The binder covered a largely helical surface of the Streptomyces TnpV protein, where aromatic and aliphatic side chains lay among charged ones, many of them glutamates. No binder here was ever made or assayed; structures and outcomes alike were computed.

Target: MNHYGAQMMRHWQEERSQELEQLEDPETFFAELGVEIAQQVETQARSLSGEAPSQEGYLARLQRLNTARMQAESEVVRKYLLQEPEPTE

Starting nanobody: QVQLVESGGGVVQPGRSLRLSCAASGFTLIYYAMGWYRQAPGKQRELVASIGSLFGTTYYADSVKGRFTISRDNSKNTMYLQMNSLKPEDTAVYYCAKMRRAGYGGEPDVWGQGTQVTVSS

Backbone model:
């Protein structure tokens, strides 16, 4: 389970306990969700990083790519965390 | 209770458009892969389109690529299938399905009741 899956499991334990209780295999569910989120972050980060400047140095390139990844993580993860729980009663 | 309810089917002429809706209740749609399936008379049910969890990638069967678009509205916990340039071959009962897992390639565990789409002149 990657860190996105672990983060979502903790979120469900705290905010979505009824939905969590209905899962047959929570570990597999969050492992799969974590992989899906990682793919979404990667795709979003590629879109946000844009074209490299022609004279970009090594450090500047690392900073640009890291900034894009951090922004992508914030956008993707925040959307999951802000979704209101569905009633399960 | 986990439930899916399809709507938007009907009878239309070839070349026209329909939009199907799949309203979900009892679970939060964005955490799961979702799919649209169809079953024509005398044929097996086939996957038409699927979408992964929130921002997830889409898949389309070759027979519908470029004509059908799957989407969702997370605020309404609802998935859609926009069907453009309809052909008589698209005539079928259309079903939405919740996949058991977030990534696509998992198996369906909940089905809707289906909505009939008929394309004829």
């Amino acid at each position: 389970m990657n860190h996105y899956g672990a983060q979502m499991m903790r979120h469900w334990q705290e905010e979505r306990s009824q939905e969590l209780e209905q899962l047959e295999d929570p570990e597999t569910f969050f492992a799969e969700l974590g992989v899906e989120i990682a793919q979404q972050v990667e795709t979003q980060a590629r879109s946000l990083s844009g074209e490299a400047p022609s004279q970009e140095g090594y450090l500047a390139r690392l900073q640009r790519l890291n900034t894009a990844r951090m922004q992508a993580e914030s956008e993707v993860v925040r959307k999951y965390l802000l979704q209101e729980p569905e009633p399960t009663e | 209770q986990v439930q899916l309810v399809e709507s938007g089917g009907g009878v239309v002429q070839p070349g026209r458009s329909l939009r199907l809706s799949c309203a979900a209740s009892g679970f939060t749609l964005i955490y799961y892969a979702m799919g649209w399936y169809r079953q024509a008379p005398g044929k097996q049910r086939e996957l038409v389109a699927s979408i992964g969890s929130l921002f997830g990638t889409t898949y389309y069967a070759d027979s519908v690529k470029g004509r059908f678009t799957i989407s969702r509205d997370n605020s309404k916990n609802t998935m859609y299938l926009q069907m453009n340039s309809l052909k008589p071959e698209d005539t079928a009962v259309y079903y939405c399905a919740k996949m058991r897992r977030a990534g696509y390639g998992g198996e369906p565990d909940v089905w809707g009741q289906g909505t009939q789409v008929t394309v004829s002149s």

Numbering ran sequentially along each chain, not by an antibody scheme. Of the nanobody's binding loops, CDR1 reached target Trp12, Arg16 and Glu19, CDR2 lay against Gln40 and Tyr80, and CDR3 met Glu24 and Glu32. Each mutant was built on the running best, initially this nanobody.

The first mutant, Tyr32 to Ile in CDR1 with Leu54 to Ala, Phe55 to Trp and Gly56 to Glu in CDR2, was predicted to bind far worse. Tyr32 had rested on target Phe29, and Leu54 and Phe55 on the patch around target Lys79. No reliable pose emerged, so lost packing was only a plausible cause.

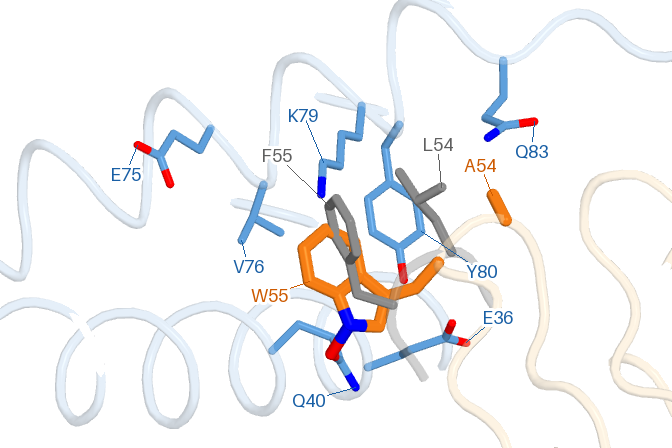
Phe55 to Trp and Leu54 to Ala near target Lys79 and Tyr80, with old side chains gray, new ones orange and target residues blue. Each close-up shows one of several predicted models, with close polar atoms joined by dashes; the text follows the consensus of the predictions, so the two can differ.

Tyr31 to Leu, Ser53 to Asn, Thr57 to His and Arg101 to Asn, spanning all three loops, had a strongly negative predicted effect. Tyr31 had nestled among target Trp12, Arg16, Leu33 and Tyr80, and Arg101 had formed a salt bridge with target Glu32. The mutant could not be placed confidently, but it lacked both that ring and that charge.

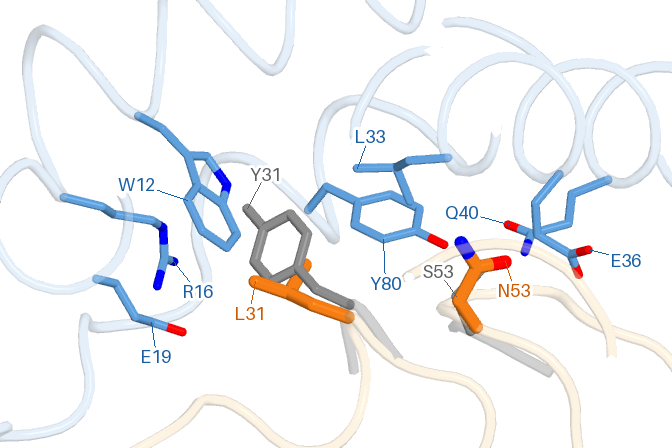
Tyr31 to Leu and Ser53 to Asn, overlaid on the earlier pose near target Trp12 and Tyr80.

Tyr32 to Val, Ser53 to Val and Leu54 to Val were together far inferior by the score. Valine could not reproduce the hydrogen bonds from the Ser53 hydroxyl to target Gln40 and Tyr80, and had less reach than tyrosine or leucine. The new contacts remained uncertain.

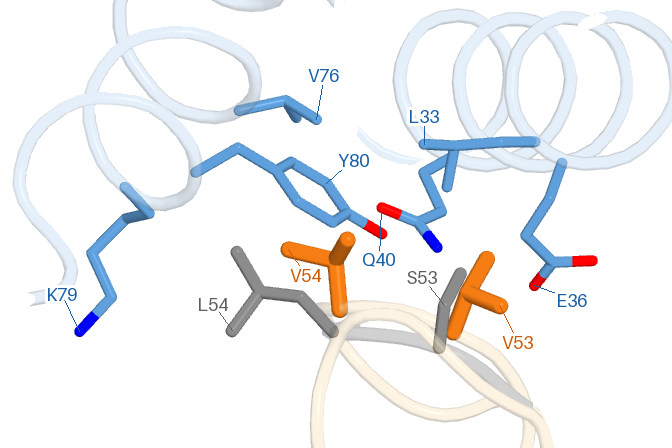
Ser53 to Val and Leu54 to Val, overlaid on the earlier pose near target Gln40 and Tyr80.

Ile30 to Val, Leu54 to His and Arg101 to Met were predicted to be harmless, though no improvement. In CDR1, position 30 traded target Tyr80 and Gln83 for Leu82, while His54 stayed against Tyr80. Met101 lay along target Thr28, Phe29 and Glu32, perhaps offsetting the lost salt bridge. The starting nanobody remained the running best.

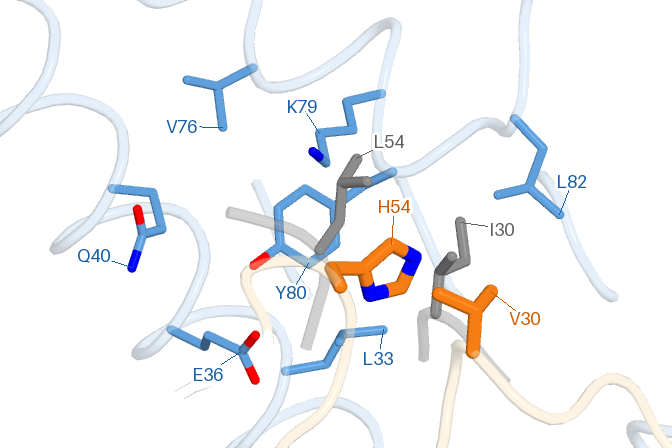
Leu54 to His and Ile30 to Val near target Tyr80 and Leu82.

Gly52 to Ser and Ser53 to Ala in CDR2, with Met99 to Tyr and Gly103 to Ser in CDR3, were predicted to be helpful. Ser103 hydrogen-bonded to target Glu32 through both backbone and hydroxyl, and binder Leu54 gained target Leu33 and Ile37. These gains may have outweighed the hydrogen bonds lost at position 53; Ser52 only grazed the target and Tyr99 made no lasting contact. All four mutations were carried forward.

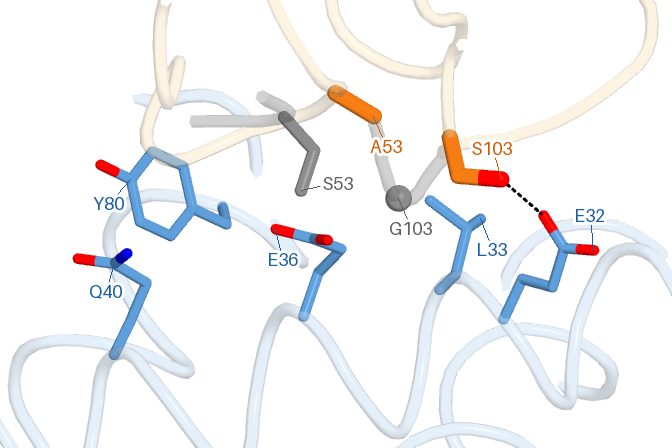
Ser53 to Ala and Gly103 to Ser near target Glu32, Gln40 and Tyr80.

Ser52 to Ile, Arg101 to Tyr and Ala102 to Leu had a neutral predicted effect and were not kept. The binder adopted a different pose, with Tyr101 against target Asp25, Thr28 and Glu32, and Leu102 against Phe29 and Glu32. Broader packing may have compensated for the missing charge.

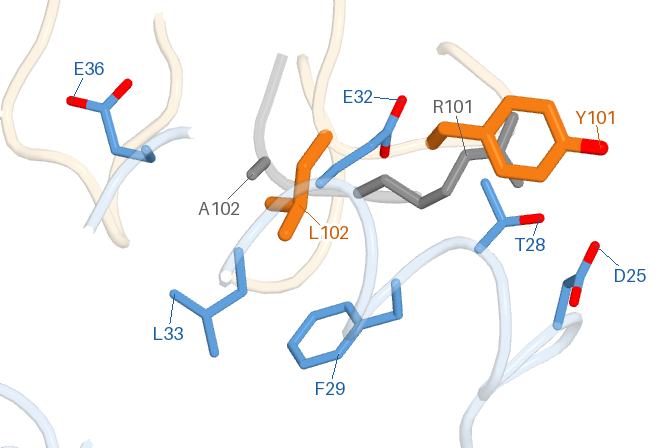
Arg101 to Tyr and Ala102 to Leu near target Asp25, Phe29 and Glu32.

Tyr32 to His, Phe55 to Asn, Arg101 to Met and Ala102 to Asn came out about level with the running best, which stood. In another pose, position 55 left the target, while Met101 found target Phe29, Leu33 and Glu36, and Asn102 reached Tyr80. The rearrangement obscured each mutation's part.

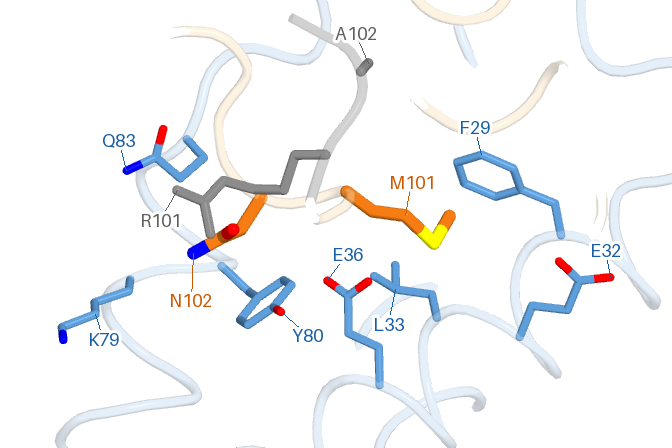
Arg101 to Met and Ala102 to Asn near target Phe29 and Tyr80, with the old binder overlaid on the new pose.

Ala33 to Gly, Phe55 to Ala, Thr57 to Ser and Gly106 to Tyr were predicted to be very harmful. Of the replaced residues, only Phe55 had made steady contact, with target Gln40, Thr43 and Tyr80. Without a dependable pose, its loss could not be separated from a change in loop shape.

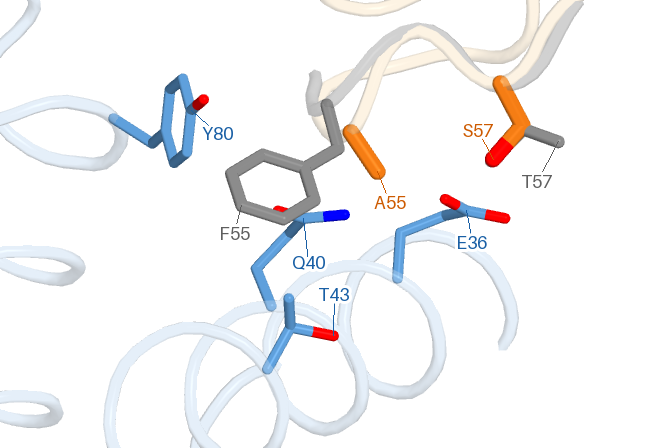
Phe55 to Ala and Thr57 to Ser, overlaid on the earlier pose near target Gln40 and Tyr80.

With Gly26 to His, Phe55 to Trp, Ala102 to Tyr and Ser103 to Tyr, the nanobody was predicted to bind much worse. Ala102 and Ser103 had sat close against target Glu32, where two aromatic rings may not have fitted, although no trustworthy pose was available to show it.

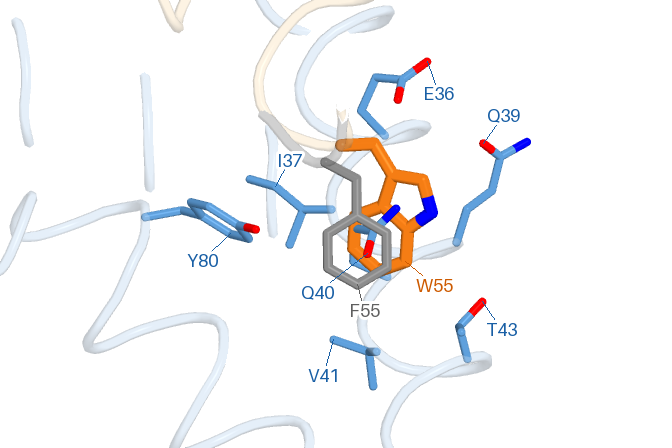
Phe55 to Trp, overlaid on the earlier pose near target Gln40, Thr43 and Tyr80.

For Thr28 to Asp, Tyr32 to Leu and Ser103 to His, the predicted effect was sharply negative. Binder Thr28 had hydrogen-bonded to target Arg16 and Glu19, Tyr32 to Glu19, and Ser103 to Glu32. All three hydroxyls were removed, and aspartate may have repelled Glu19. The pose was unresolved.

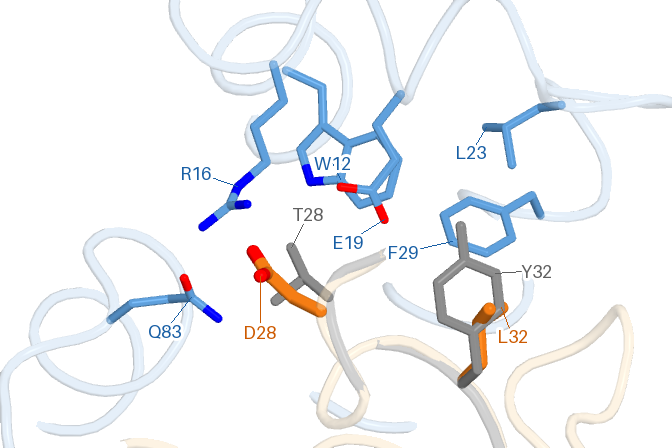
Thr28 to Asp and Tyr32 to Leu, overlaid on the earlier pose near target Arg16, Glu19 and Phe29.

Leu29 to Phe and Ala33 to Gly in CDR1, with Gly106 to Ser in CDR3, were far superior by the score and entered the running best. None of these positions touched the target steadily, before or after. Elsewhere, binder Tyr31 gained a hydrogen bond to target Trp12, and binder Thr28 and Ile30 reached Gln83 and Lys79 respectively, while Leu54 left Leu33 and Ile37. The benefit was probably indirect, through the way the loops were held.

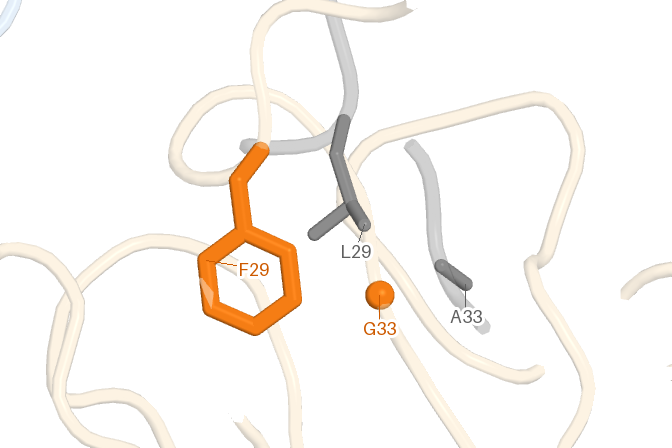
Leu29 to Phe and Ala33 to Gly, with no target residue near enough to draw.

Phe55 to Ala, Gly105 to Asp and Pro108 to Val had a positive predicted effect and were carried forward. Ala55 gave up the ring's packing against target Val76 and Gln40, and neither CDR3 position made steady contact. The contacts did not explain the gain, but the ring at 55 was evidently dispensable in this background.

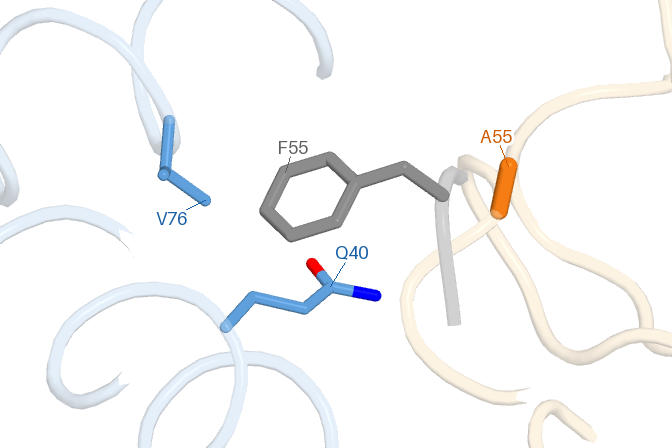
Phe55 to Ala near target Gln40 and Val76.

Ile30 to Leu, Tyr31 to Thr and Arg100 to Ser gave a mutant predicted to bind far worse. Thr31 lacked tyrosine's hydrogen bonds to target Trp12 and the Tyr80 backbone, and Ser100 lost the salt bridge to target Glu24. The pose shifted, taking position 30 from target Tyr80 to Trp12 and breaking the bonds from binder Thr28 to Arg16 and Glu19. Threonine was probably too short to span the tyrosine's site.

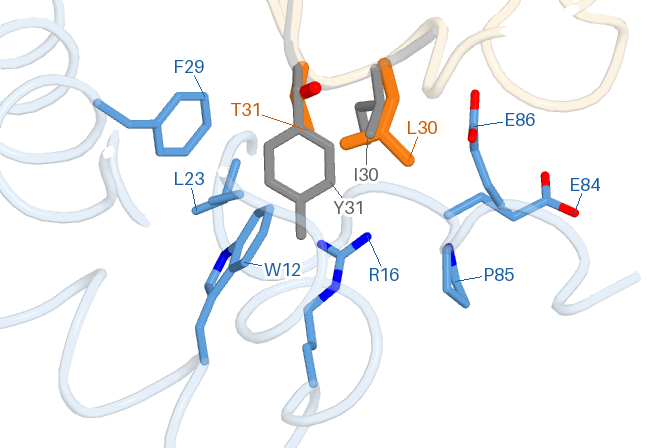
Tyr31 to Thr and Ile30 to Leu near target Trp12 and Phe29, with the old binder overlaid on the new pose.

Ile30 to Val, Leu54 to Phe and Gly56 to Tyr were markedly inferior by the score. Positions 30 and 54 both lost target Lys79, and the new rings met Glu36 and Gln39. Hydrogen bonds to target Glu19 and Gln40 disappeared along with the Glu24 salt bridge, suggesting that bulk in CDR2 had unsettled the other loops.

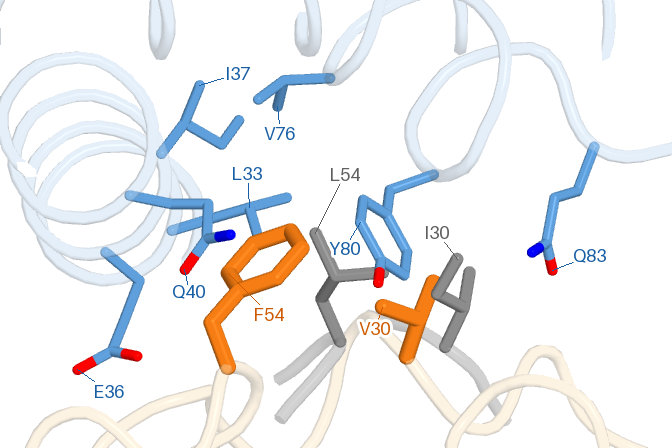
Leu54 to Phe and Ile30 to Val near target Glu36, Tyr80 and Gln83.

Leu54 to Ile, Gly56 to Ser, Arg101 to Lys and Ser103 to Ala were predicted to be highly harmful. Ile54 exchanged target Lys79 for Glu36, and Lys101 kept arginine's packing but not its salt bridge. Ser56 added a hydrogen bond to target Glu36, yet those to Glu19 and Gln40 were lost. Even chemically modest mutations could apparently add up to a poor fit.

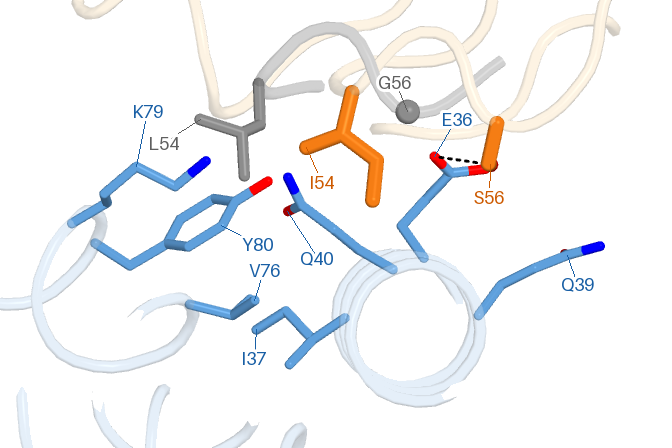
Leu54 to Ile and Gly56 to Ser near target Glu36, Gln40 and Lys79.

After Ala53 to Met, Arg100 to Tyr and Arg101 to Asn, the nanobody was predicted to bind worse. Met53 added packing against target Leu33, Glu36 and Ile37, but both salt bridges vanished, as did the backbone hydrogen bond from Ser103 to target Glu32. The extra packing and a hydrogen bond from Asn101 to Glu32 seemingly did not make up the difference.

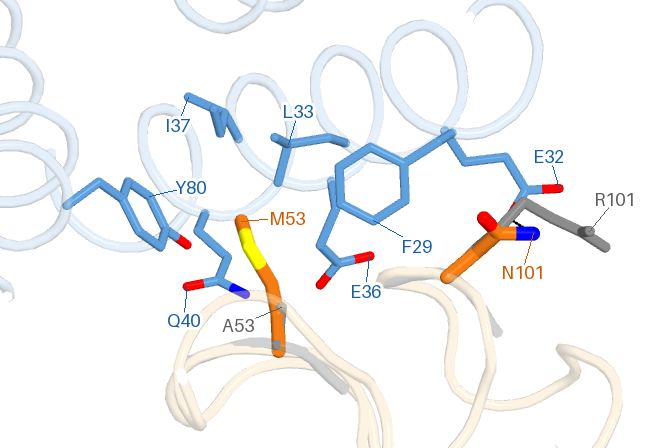
Ala53 to Met and Arg101 to Asn near target Glu32, Leu33 and Ile37.

The best design overall, predicted to bind far better than the start, carried Leu29 to Phe, Ala33 to Gly, Gly52 to Ser, Ser53 to Ala, Phe55 to Ala, Met99 to Tyr, Gly103 to Ser, Gly105 to Asp, Gly106 to Ser and Pro108 to Val.

Final nanobody: QVQLVESGGGVVQPGRSLRLSCAASGFTFIYYGMGWYRQAPGKQRELVASISALAGTTYYADSVKGRFTISRDNSKNTMYLQMNSLKPEDTAVYYCAKYRRASYDSEVDVWGQGTQVTVSS

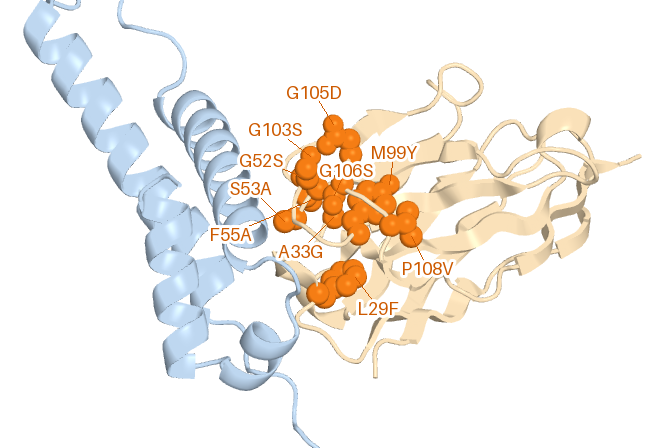
The final complex, with the target pale blue, the binder pale orange and side chains that differ from the start as orange spheres.

Because mutations always came in groups, preferences at single positions remained inferences. In CDR1, the predictions favored a hydroxyl at 28 for target Arg16 and Glu19, isoleucine at 30 against Lys79, Tyr80 and Gln83, tyrosine at 31 spanning Trp12 and Tyr80, and tyrosine at 32 on target Phe29. Binder Phe29, Gly33 and Ser106 were favored together, apparently as loop support. In CDR2, the preference was for serine at 52 bonding to target Glu36, a small residue at 53 with its backbone bonded to Gln40, and leucine at 54 against Lys79 and Tyr80. In CDR3, it was for arginines at 100 and 101 facing target Glu24 and Glu32, followed by small residues at 102 and 103, although methionine or tyrosine at 101 was tolerated in earlier backgrounds. The predictions disfavored combinations that shrank Tyr31, put an acid at 28, placed bulky side chains at 56 or 103, or removed both arginines.